# Fitting a minibinder to an ArsR/SmtB transcription factor

Our starting design was a 94-residue minibinder that sat against an ArsR/SmtB family transcription factor from Bacillaceae. Its first strand paired with a target strand, while its second helix lay across a neighbouring helical surface.

Target sequence: MFDIMAVTLEQQKVVSHPLRSEIIGLLANQAMTAKQVARRLEKTTGSIHYHIKLLFTHGILDIHHTNSINGIVEKYYYAKAAQFYLNTTRSSFHPIQTVHSVALTAKELETLNQEIGDLLAKYGSNVKSTNPARRNEHEIRISIEQRPIRNMPS

Starting design: DDDDDNLRILLSFRPDKKDDGYVLYVDIDIDKNGKRKEVTLNVDDFDDDDFNEDSNTEVGKLFNELEKLISAAAFKEVKEVFKDQFKEWKKYKR

Predicted complex (target, then binder):
Amino acid sequence: MFDIMAVTLEQQKVVSHPLRSEIIGLLANQAMTAKQVARRLEKTTGSIHYHIKLLFTHGILDIHHTNSINGIVEKYYYAKAAQFYLNTTRSSFHPIQTVHSVALTAKELETLNQEIGDLLAKYGSNVKSTNPARRNEHEIRISIEQRPIRNMPS
Amino acid sequence: DDDDDNLRILLSFRPDKKDDGYVLYVDIDIDKNGKRKEVTLNVDDFDDDDFNEDSNTEVGKLFNELEKLISAAAFKEVKEVFKDQFKEWKKYKR
């Protein structure tokens, strides 16, 4: 569990609702079932279960553990963080961002990284222009992240 | 990822039972140097027009600063989230 985590706008709408904010507050302090939360907040179990499900499907809650009592399985939820923030970029101009997902071999990844370097070098070293247009400095950031699980041994 | 240009916008709601109402605690980290803007609003004291970036309120001044730091599209979305959450808390009584 984290003290604070980044969220999307959709997640922010989910966590900022008054009742769901109270549910998160309880579940940040200890793992609880929907029935226990409903009892603590003096709400119906059906109402609380709806809100817990919404928080869980949006990735705000997770299952801490399950307990089996007389063949009945009870899920204990916890909040992944106590606080949530929107993360955005500072800009005096709007940065250009794209995201792509591709499956690559290790050799293909190495080739891609080389090609990115070559492409960027083209614009840094050998610009021929007969038009003396003003050049503004840009910072280009490229990150390539390996997705989990797909490369694990089976 | 080390991105020094990131801004964090934390919206936090807490009860203020002193005035039989609720307080919207807004904490926006507008400056990477650790400067934080904090606005505490009693939901009964404000309406939607107080959140305009050209108003002379604490939150208006905060939104005026934020408008200069992020894209117009992002600013519109953050402002709508703020206003929607404020309206929900204004209706909530617990």
């Amino acid at each position: 569990m984290f003290d604070i985590m980044a969220v999307t706008l959709e997640q922010q709408k989910v966590v900022s609702h008054p009742l769901r904010s109270e549910i998160i507050g309880l579940l940040a302090n200890q793992a609880m079932t929907a029935k226990q939360v409903a009892r603590r907040l003096e709400k119906t179990t059906g109402s609380i279960h709806y809100h817990i499900k919404l928080l869980f499907t949006h990735g705000i809650l997770d299952i801490h553990h399950t307990n089996s009592i007389n063949g009945i399985v009870e899920k204990y939820y916890y909040a992944k963080a106590a606080q949530f923030y929107l993360n955005t970029t500072r800009s005096s101009f709007h940065p250009i961002q794209t995201v792509h997902s591709v499956a690559l071999t290790a050799k293909e990844l190495e080739t891609l990284n080389q090609e990115i370097g070559d492409l960027l070098a083209k614009y840094g070293s050998n610009v021929k222009s007969t038009n003396p247009a003003r050049r503004n400095e840009h910072e280009i950031r490229i990150s390539i992240e390996q997705r989990p699980i797909r490369n694990m041994p089976s | 990822d080390d991105d020094d240009d990131n801004l964090r916008i934390l919206l936090s709601f807490r009860p203020d039972k002193k005035d039989d109402g609720y307080v919207l605690y807004v904490d926006i980290d507008i400056d990477k140097n650790g400067k934080r803007k904090e606005v505490t609003l009693n939901v009964d004291d404000f309406d939607d027009d107080d959140f305009n970036e050209d108003s002379n309120t604490e939150v208006g001044k905060l939104f005026n600063e934020l408008e200069k730091l992020i894209s117009a599209a992002a600013f519109k979305e953050v402002k709508e989230v703020f206003k929607d959450q404020f309206k929900e808390w204004k209706k909530y009584k617990r």

Binder Leu7 and Ile9 made backbone hydrogen bonds to target Thr88 and Leu86. Along the helix, binder Glu77, Val81, Gln85, Trp89 and Tyr92 tracked the target from Leu9 to Glu22. All structures were generated by a model, and all effects on binding were computed from them, not measured.

Each trial modified the working design, the best so far. Residues belong to the binder unless assigned to the target.

## Asp3Ser + Lys68Glu + Ala74Val

Asp3, in a loop, had no lasting contact, while the helical Lys68 and Ala74 grazed target Ser91 and Thr88. The variant ranked worse. It could not be placed reliably, leaving the cause open.

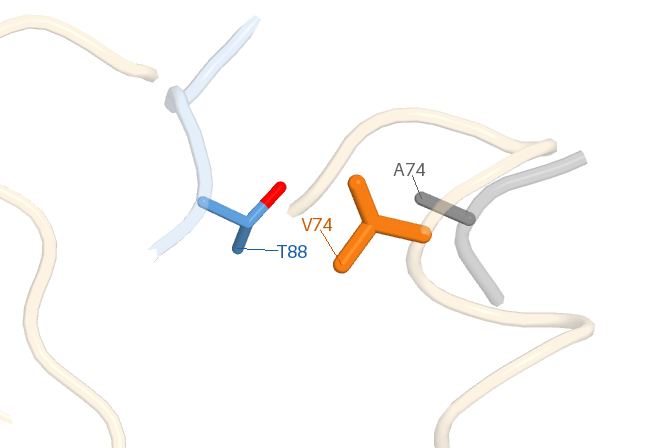
Ala74Val overlaid on the earlier pose near target Thr88, with the old side chain gray, the new one orange and target residues blue. Throughout, dashed lines are the polar contacts of just the one model drawn; only those that persist from model to model count as bonds in the text.

## Asp1Ser + Asp5Lys + Lys32Gly

Of these loop residues, only Asp5 held the target, bonding backbone to backbone with its Arg90. Computed binding went down, and no dependable pose emerged. Lysine may have been repelled by the arginine, although that substitution was not isolated.

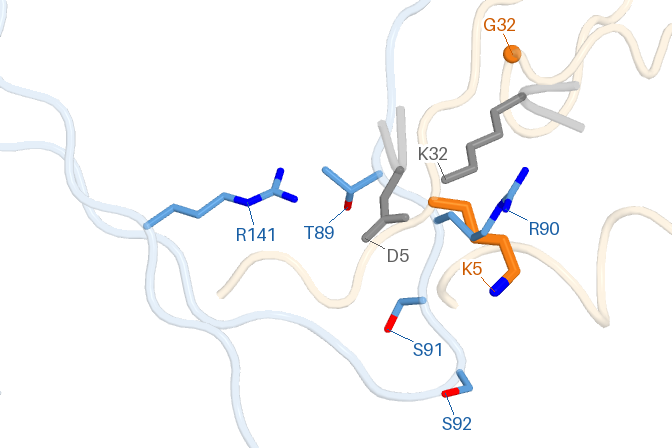
Asp5Lys + Lys32Gly overlaid on the earlier pose near target Thr89, Arg90 and Ser91.

## Asp31Asn + Val78Thr + Val81Thr

Loop residue Asp31 brushed target Arg90. In the second helix, Val78 grazed target Leu86 and Val81 rested against target Lys13. This was a poorer predicted binder, with uncertain placement. Threonine resembles valine in shape, but its hydroxyl may have been costly to bury.

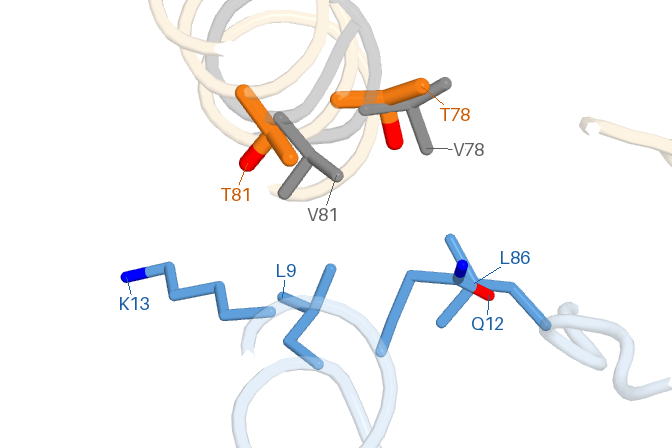
Val78Thr + Val81Thr overlaid on the earlier pose near target Leu9, Lys13 and Leu86.

## Val81Leu

Here the valine against target Lys13 grew by one carbon. The design came out behind in the prediction. Without a trustworthy pose, contacts could not explain why.

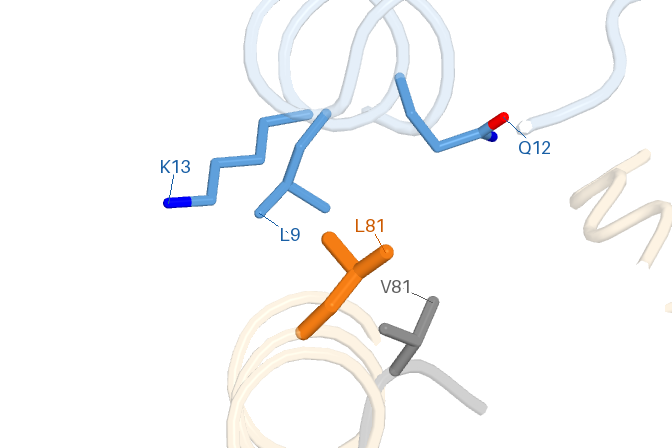
Val81Leu beside target Leu9, Gln12 and Lys13.

## Leu11Val + Ala74Leu + Gln85Lys

On the strand, Leu11 met target Gln12; on the helix, Ala74 skimmed target Thr88 and Gln85 leaned on target Ser16. The substitutions were expected to reduce affinity. The complex was too uncertain to implicate any one of them.

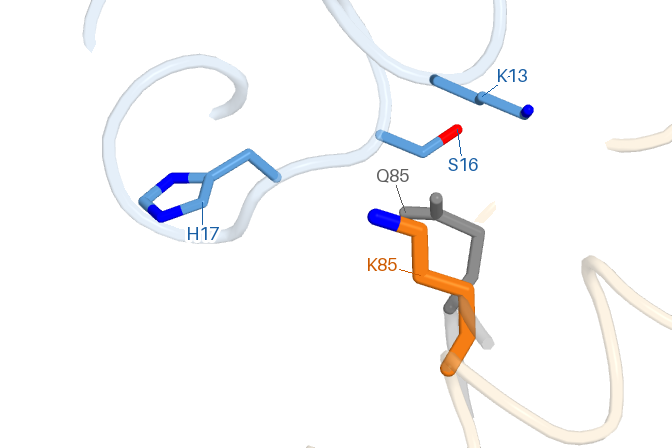
Gln85Lys overlaid on the earlier pose near target Lys13, Ser16 and His17.

## Asp2Ala + Glu77Leu + Val78Ala

Loop residue Asp2 had no regular partner, while the helical Glu77 lay against target Leu9 and Val78 just reached target Leu86. This combination ranked worse and had no clear pose. Shrinking Val78 might have left a packing gap.

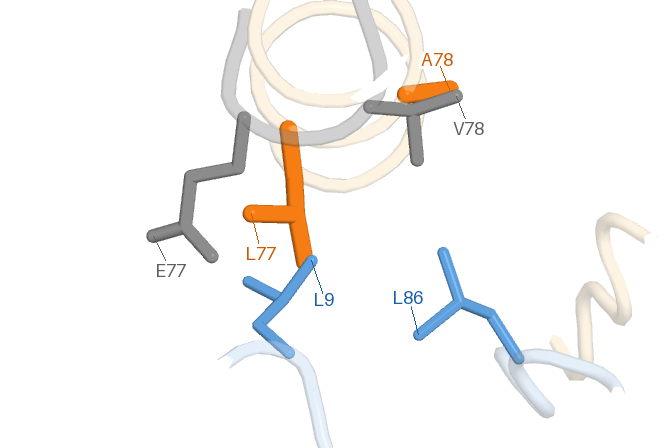
Glu77Leu + Val78Ala overlaid on the earlier pose near target Leu9 and Leu86.

## Arg8Tyr + Leu10Phe + Asp31Glu

Strand residues Arg8 and Leu10 shared target Tyr85, with Leu10 also meeting target Ile4 and Gln83. Asp31 brushed target Arg90. Computed binding fell, and the placement was unreliable. Perhaps two added rings crowded the paired strands.

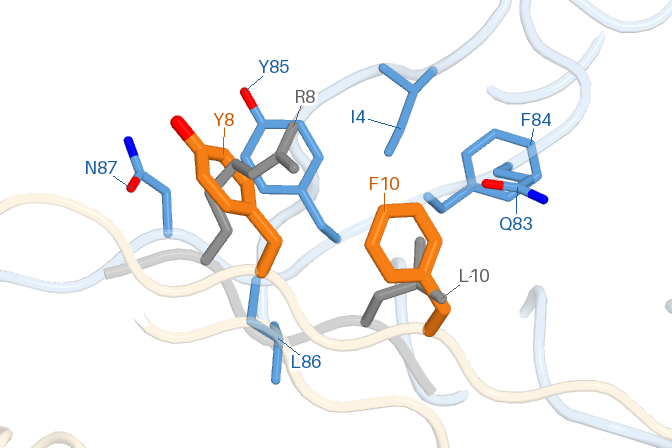
Arg8Tyr + Leu10Phe overlaid on the earlier pose near target Ile4, Gln83 and Tyr85.

## Leu7Phe + Ala74Glu + Trp89Tyr

Leu7 lay against target Thr88 and Arg90, and Ala74 grazed that threonine. Trp89 covered target Pro18 and Ser21 and bonded to the backbone of target Ser16. The result was a poorer predicted binder, with no credible pose to separate the three effects.

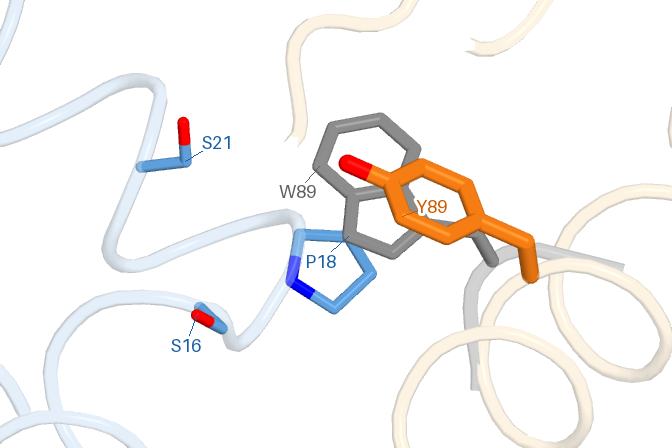
Trp89Tyr overlaid on the earlier pose near target Ser16, Pro18 and Ser21.

## Glu77Tyr

An aromatic ring replaced the helical glutamate resting on target Leu9. It ranked worse. The pose was uncertain, so we can only suspect the added bulk or lost charge.

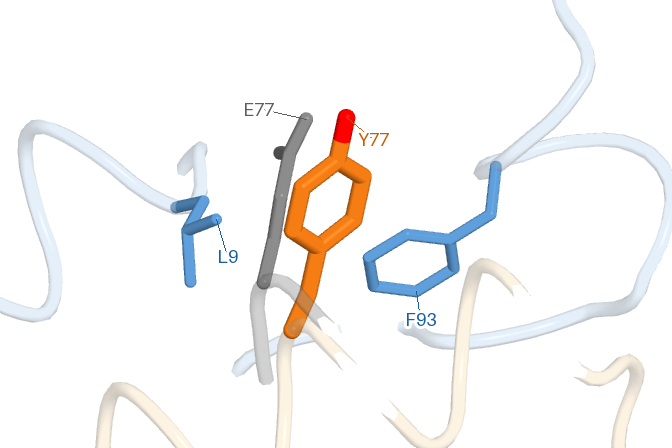
Glu77Tyr with target Leu9 and Phe93.

## Asp3Ile + Phe13Thr + Ile30Tyr

Asp3 had no stable contact, strand residue Phe13 touched target Ser16, and the loop backbone at Ile30 bonded to target Arg90. The prediction put this variant behind, so the starting design remained the working design. No reliable pose emerged, though losing the phenyl ring may have cost packing.

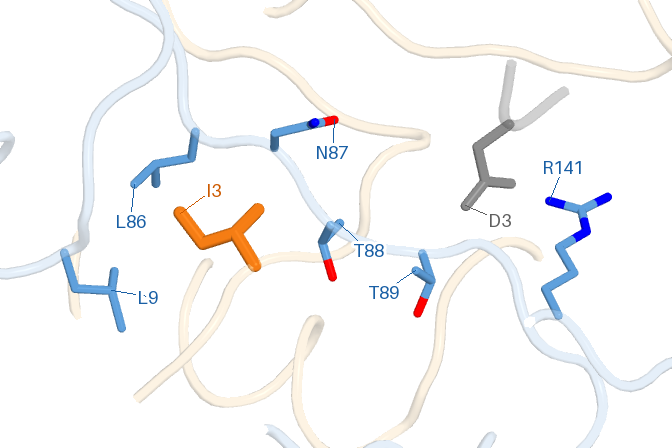
Asp3Ile overlaid on the earlier pose with target Asn87, Thr88 and Thr89.

## Arg8Lys + Val78Ile + Val81Leu

Arg8 lay on target Tyr85, Val78 skimmed target Leu86, and Val81 met target Lys13. Computed binding went up, and all three substitutions were carried forward.

Lys8 kept the tyrosine contact, Ile78 lightly touched target Leu9 and Leu86, and Leu81 spanned target Leu9, Gln12 and Lys13. Larger aliphatic side chains plausibly filled this patch better. But remember that Val81Leu alone had lost: any benefit from it apparently depended on its companions.

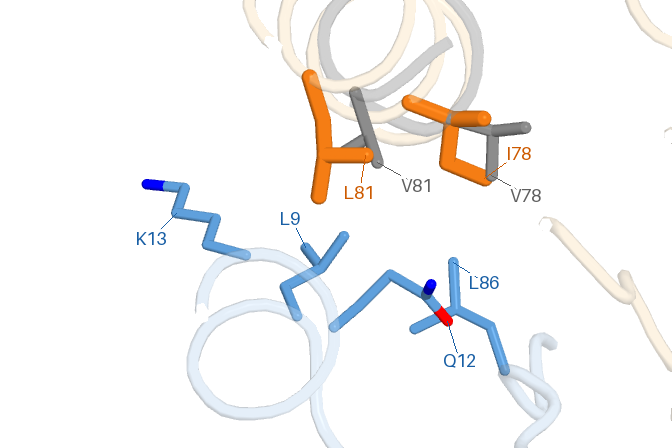
Val78Ile + Val81Leu with target Leu9, Gln12, Lys13 and Leu86.

## Leu7His + Phe13Thr + Leu69Ser

Leu7 and the first helix's Leu69 made backbone bonds to target Thr88 and Ser91. Phe13 touched target Ser16 and now also bonded to target Ser21. This trial ranked worse, without a dependable pose. Replacing three hydrophobic side chains with polar ones may have loosened the packing that positioned those backbones.

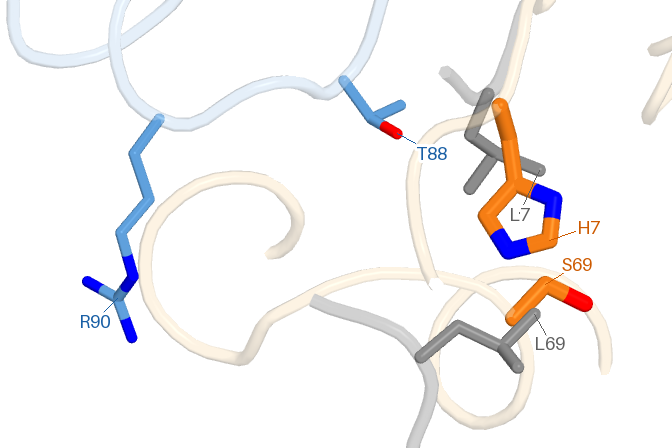
Leu7His + Leu69Ser with target Thr88 and Arg90.

## Trp89Tyr

Late in the second helix, Trp89 covered target His17, Pro18 and Ser21 and bonded to the backbone of target Ser16. Tyrosine gave a better predicted binder and was kept.

Its ring lay against target Ser16, His17 and Pro18, and it hydrogen-bonded to target Ser21 and the target's His17 backbone. Elsewhere, Tyr22 gained a bond to target Glu22, while Phe13 left target Ser16. A smaller ring bearing a hydroxyl probably suited this partly polar surface. Its earlier loss likely reflected the accompanying substitutions or the different background.

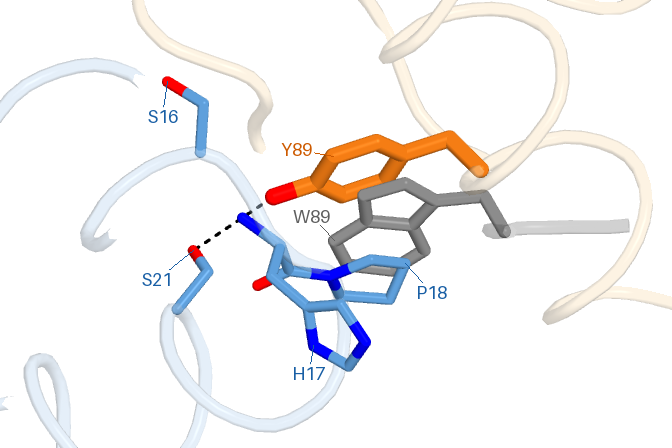
Trp89Tyr with target Ser16, His17, Pro18 and Ser21.

## Ser12Gln + Asp45Lys + Asn64Gln

These residues sat in the first strand, a loop and the first helix, none consistently touching the target. The variant came out ahead in the prediction and became the working design.

Only binder Gln12 reached across, hydrogen-bonding to target Gln83. Asp4 replaced Asp29 in a backbone hydrogen bond with target Arg90, and Ile30 settled against target Tyr85. Glutamine's longer reach may have helped, but it was not tested alone.

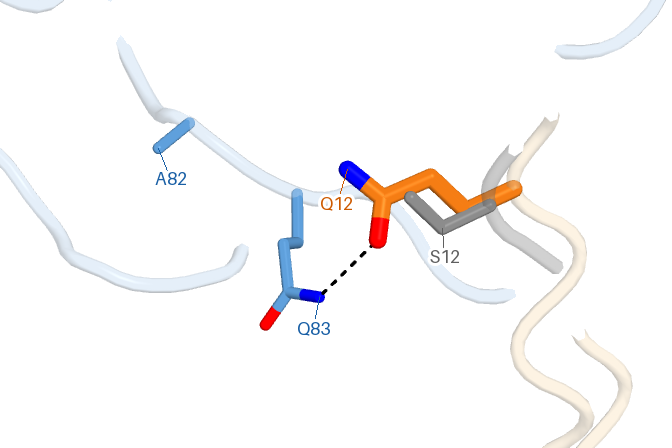
Ser12Gln with target Ala82 and Gln83.

## Asn6Phe + Glu88Arg + Tyr89Phe

Strand residue Asn6 bonded to target Asn87 and Arg90. On the helix, Glu88 touched target Pro18, and Tyr89 bonded to target His17 and Ser21. Together, the substitutions were expected to reduce affinity.

Phe6 traded the asparagine bond for packing, and Phe89 kept its packing but lost both hydrogen bonds. Arg88 bonded to the target backbone at Lys13 and Ser16, yet approached the target's positive Arg20. Asp29 also lost a salt bridge to target Arg90. Lost polar contacts and repulsion could both have contributed.

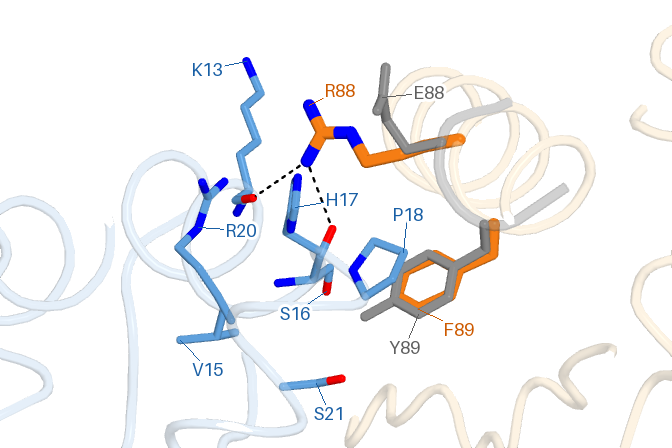
Glu88Arg + Tyr89Phe with target His17, Pro18, Arg20 and Ser21.

## Glu77Asp

This substitution shortened the side chain against target Leu9 while preserving its charge. Computed binding dropped. Asp77 still touched the leucine, but among other shifts, Asp29 lost its salt bridge to target Arg90 and Ile30 left target Tyr85. The local contacts explained little; aspartate's weaker preference for helices is one possibility.

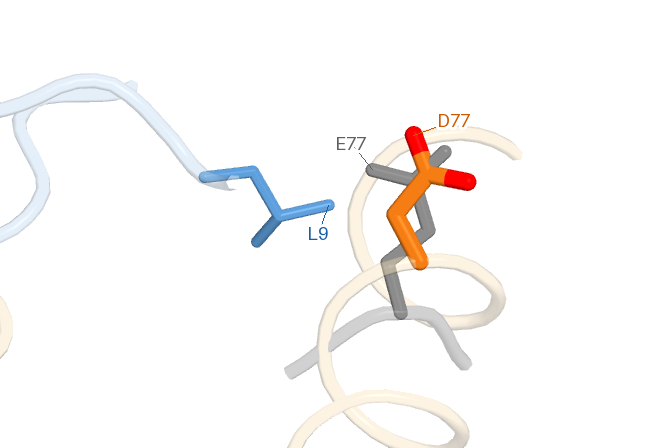
Glu77Asp beside target Leu9.

## Leu11Ile + Gln85Met + Glu88Asp

Leu11, Gln85 and Glu88 rested against target Gln12, Ser16 and Pro18, respectively. This set was expected to enhance affinity and was retained.

Ile11 made a backbone hydrogen bond with target Gln12, Met85 stayed on target Ser16, and Asp88 only grazed target His17. Ile9 and Phe13 gained packing against target Thr88 and His17, although some contacts disappeared, including binder Gln12's bond to target Gln83. Isoleucine favors strands and methionine offers flexible nonpolar packing, so either might have helped.

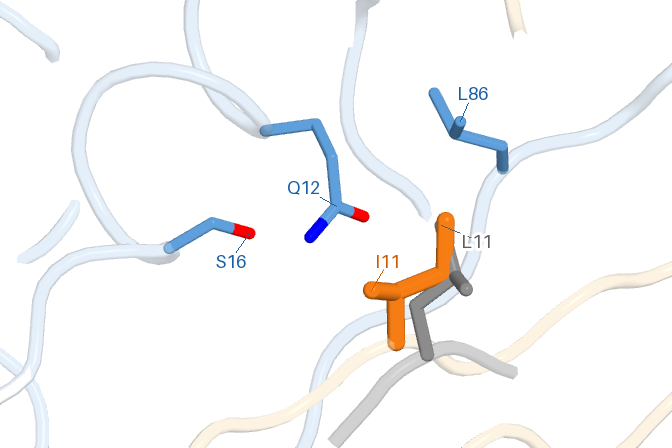
Leu11Ile with target Gln12, Ser16 and Leu86.

## What this target wants from a binder

That variant was the overall best, ranking far better than the start, with a confidently predicted interface. It carried Arg8Lys + Leu11Ile + Ser12Gln + Asp45Lys + Asn64Gln + Val78Ile + Val81Leu + Gln85Met + Glu88Asp + Trp89Tyr.

Final design: DDDDDNLKILIQFRPDKKDDGYVLYVDIDIDKNGKRKEVTLNVDKFDDDDFNEDSNTEVGKLFQELEKLISAAAFKEIKELFKDMFKDYKKYKR

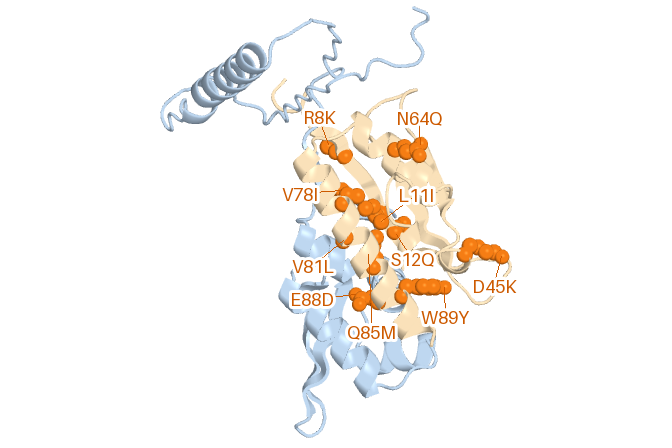
The whole final complex, with the target pale blue, the binder pale orange and side chains differing from the start as orange spheres.

The predictions favored a binder strand paired with target Leu86 and Thr88, with aliphatic side chains at binder positions 7, 9, 10 and 11 and phenylalanine at 13. Target Arg90 was held by backbone bonds from positions 4 to 6 and a salt bridge from Asp29.

Along the helix, they favored glutamate at 77 over aspartate or tyrosine and, within combinations, isoleucine at 78, leucine at 81 and methionine at 85, facing the target from Leu9 to Ser16. Aromatic residues at 13, 22, 89 and 92 surrounded target Pro18. Tyrosine at 89 was the only gain shown in isolation, though its hydrogen bonds were not evident in the final model.

More tentatively, since these substitutions came in groups, the predictions argued against polar replacements at hydrophobic positions, extra rings on the pairing strand, and added positive charge near target Arg20 or Arg90.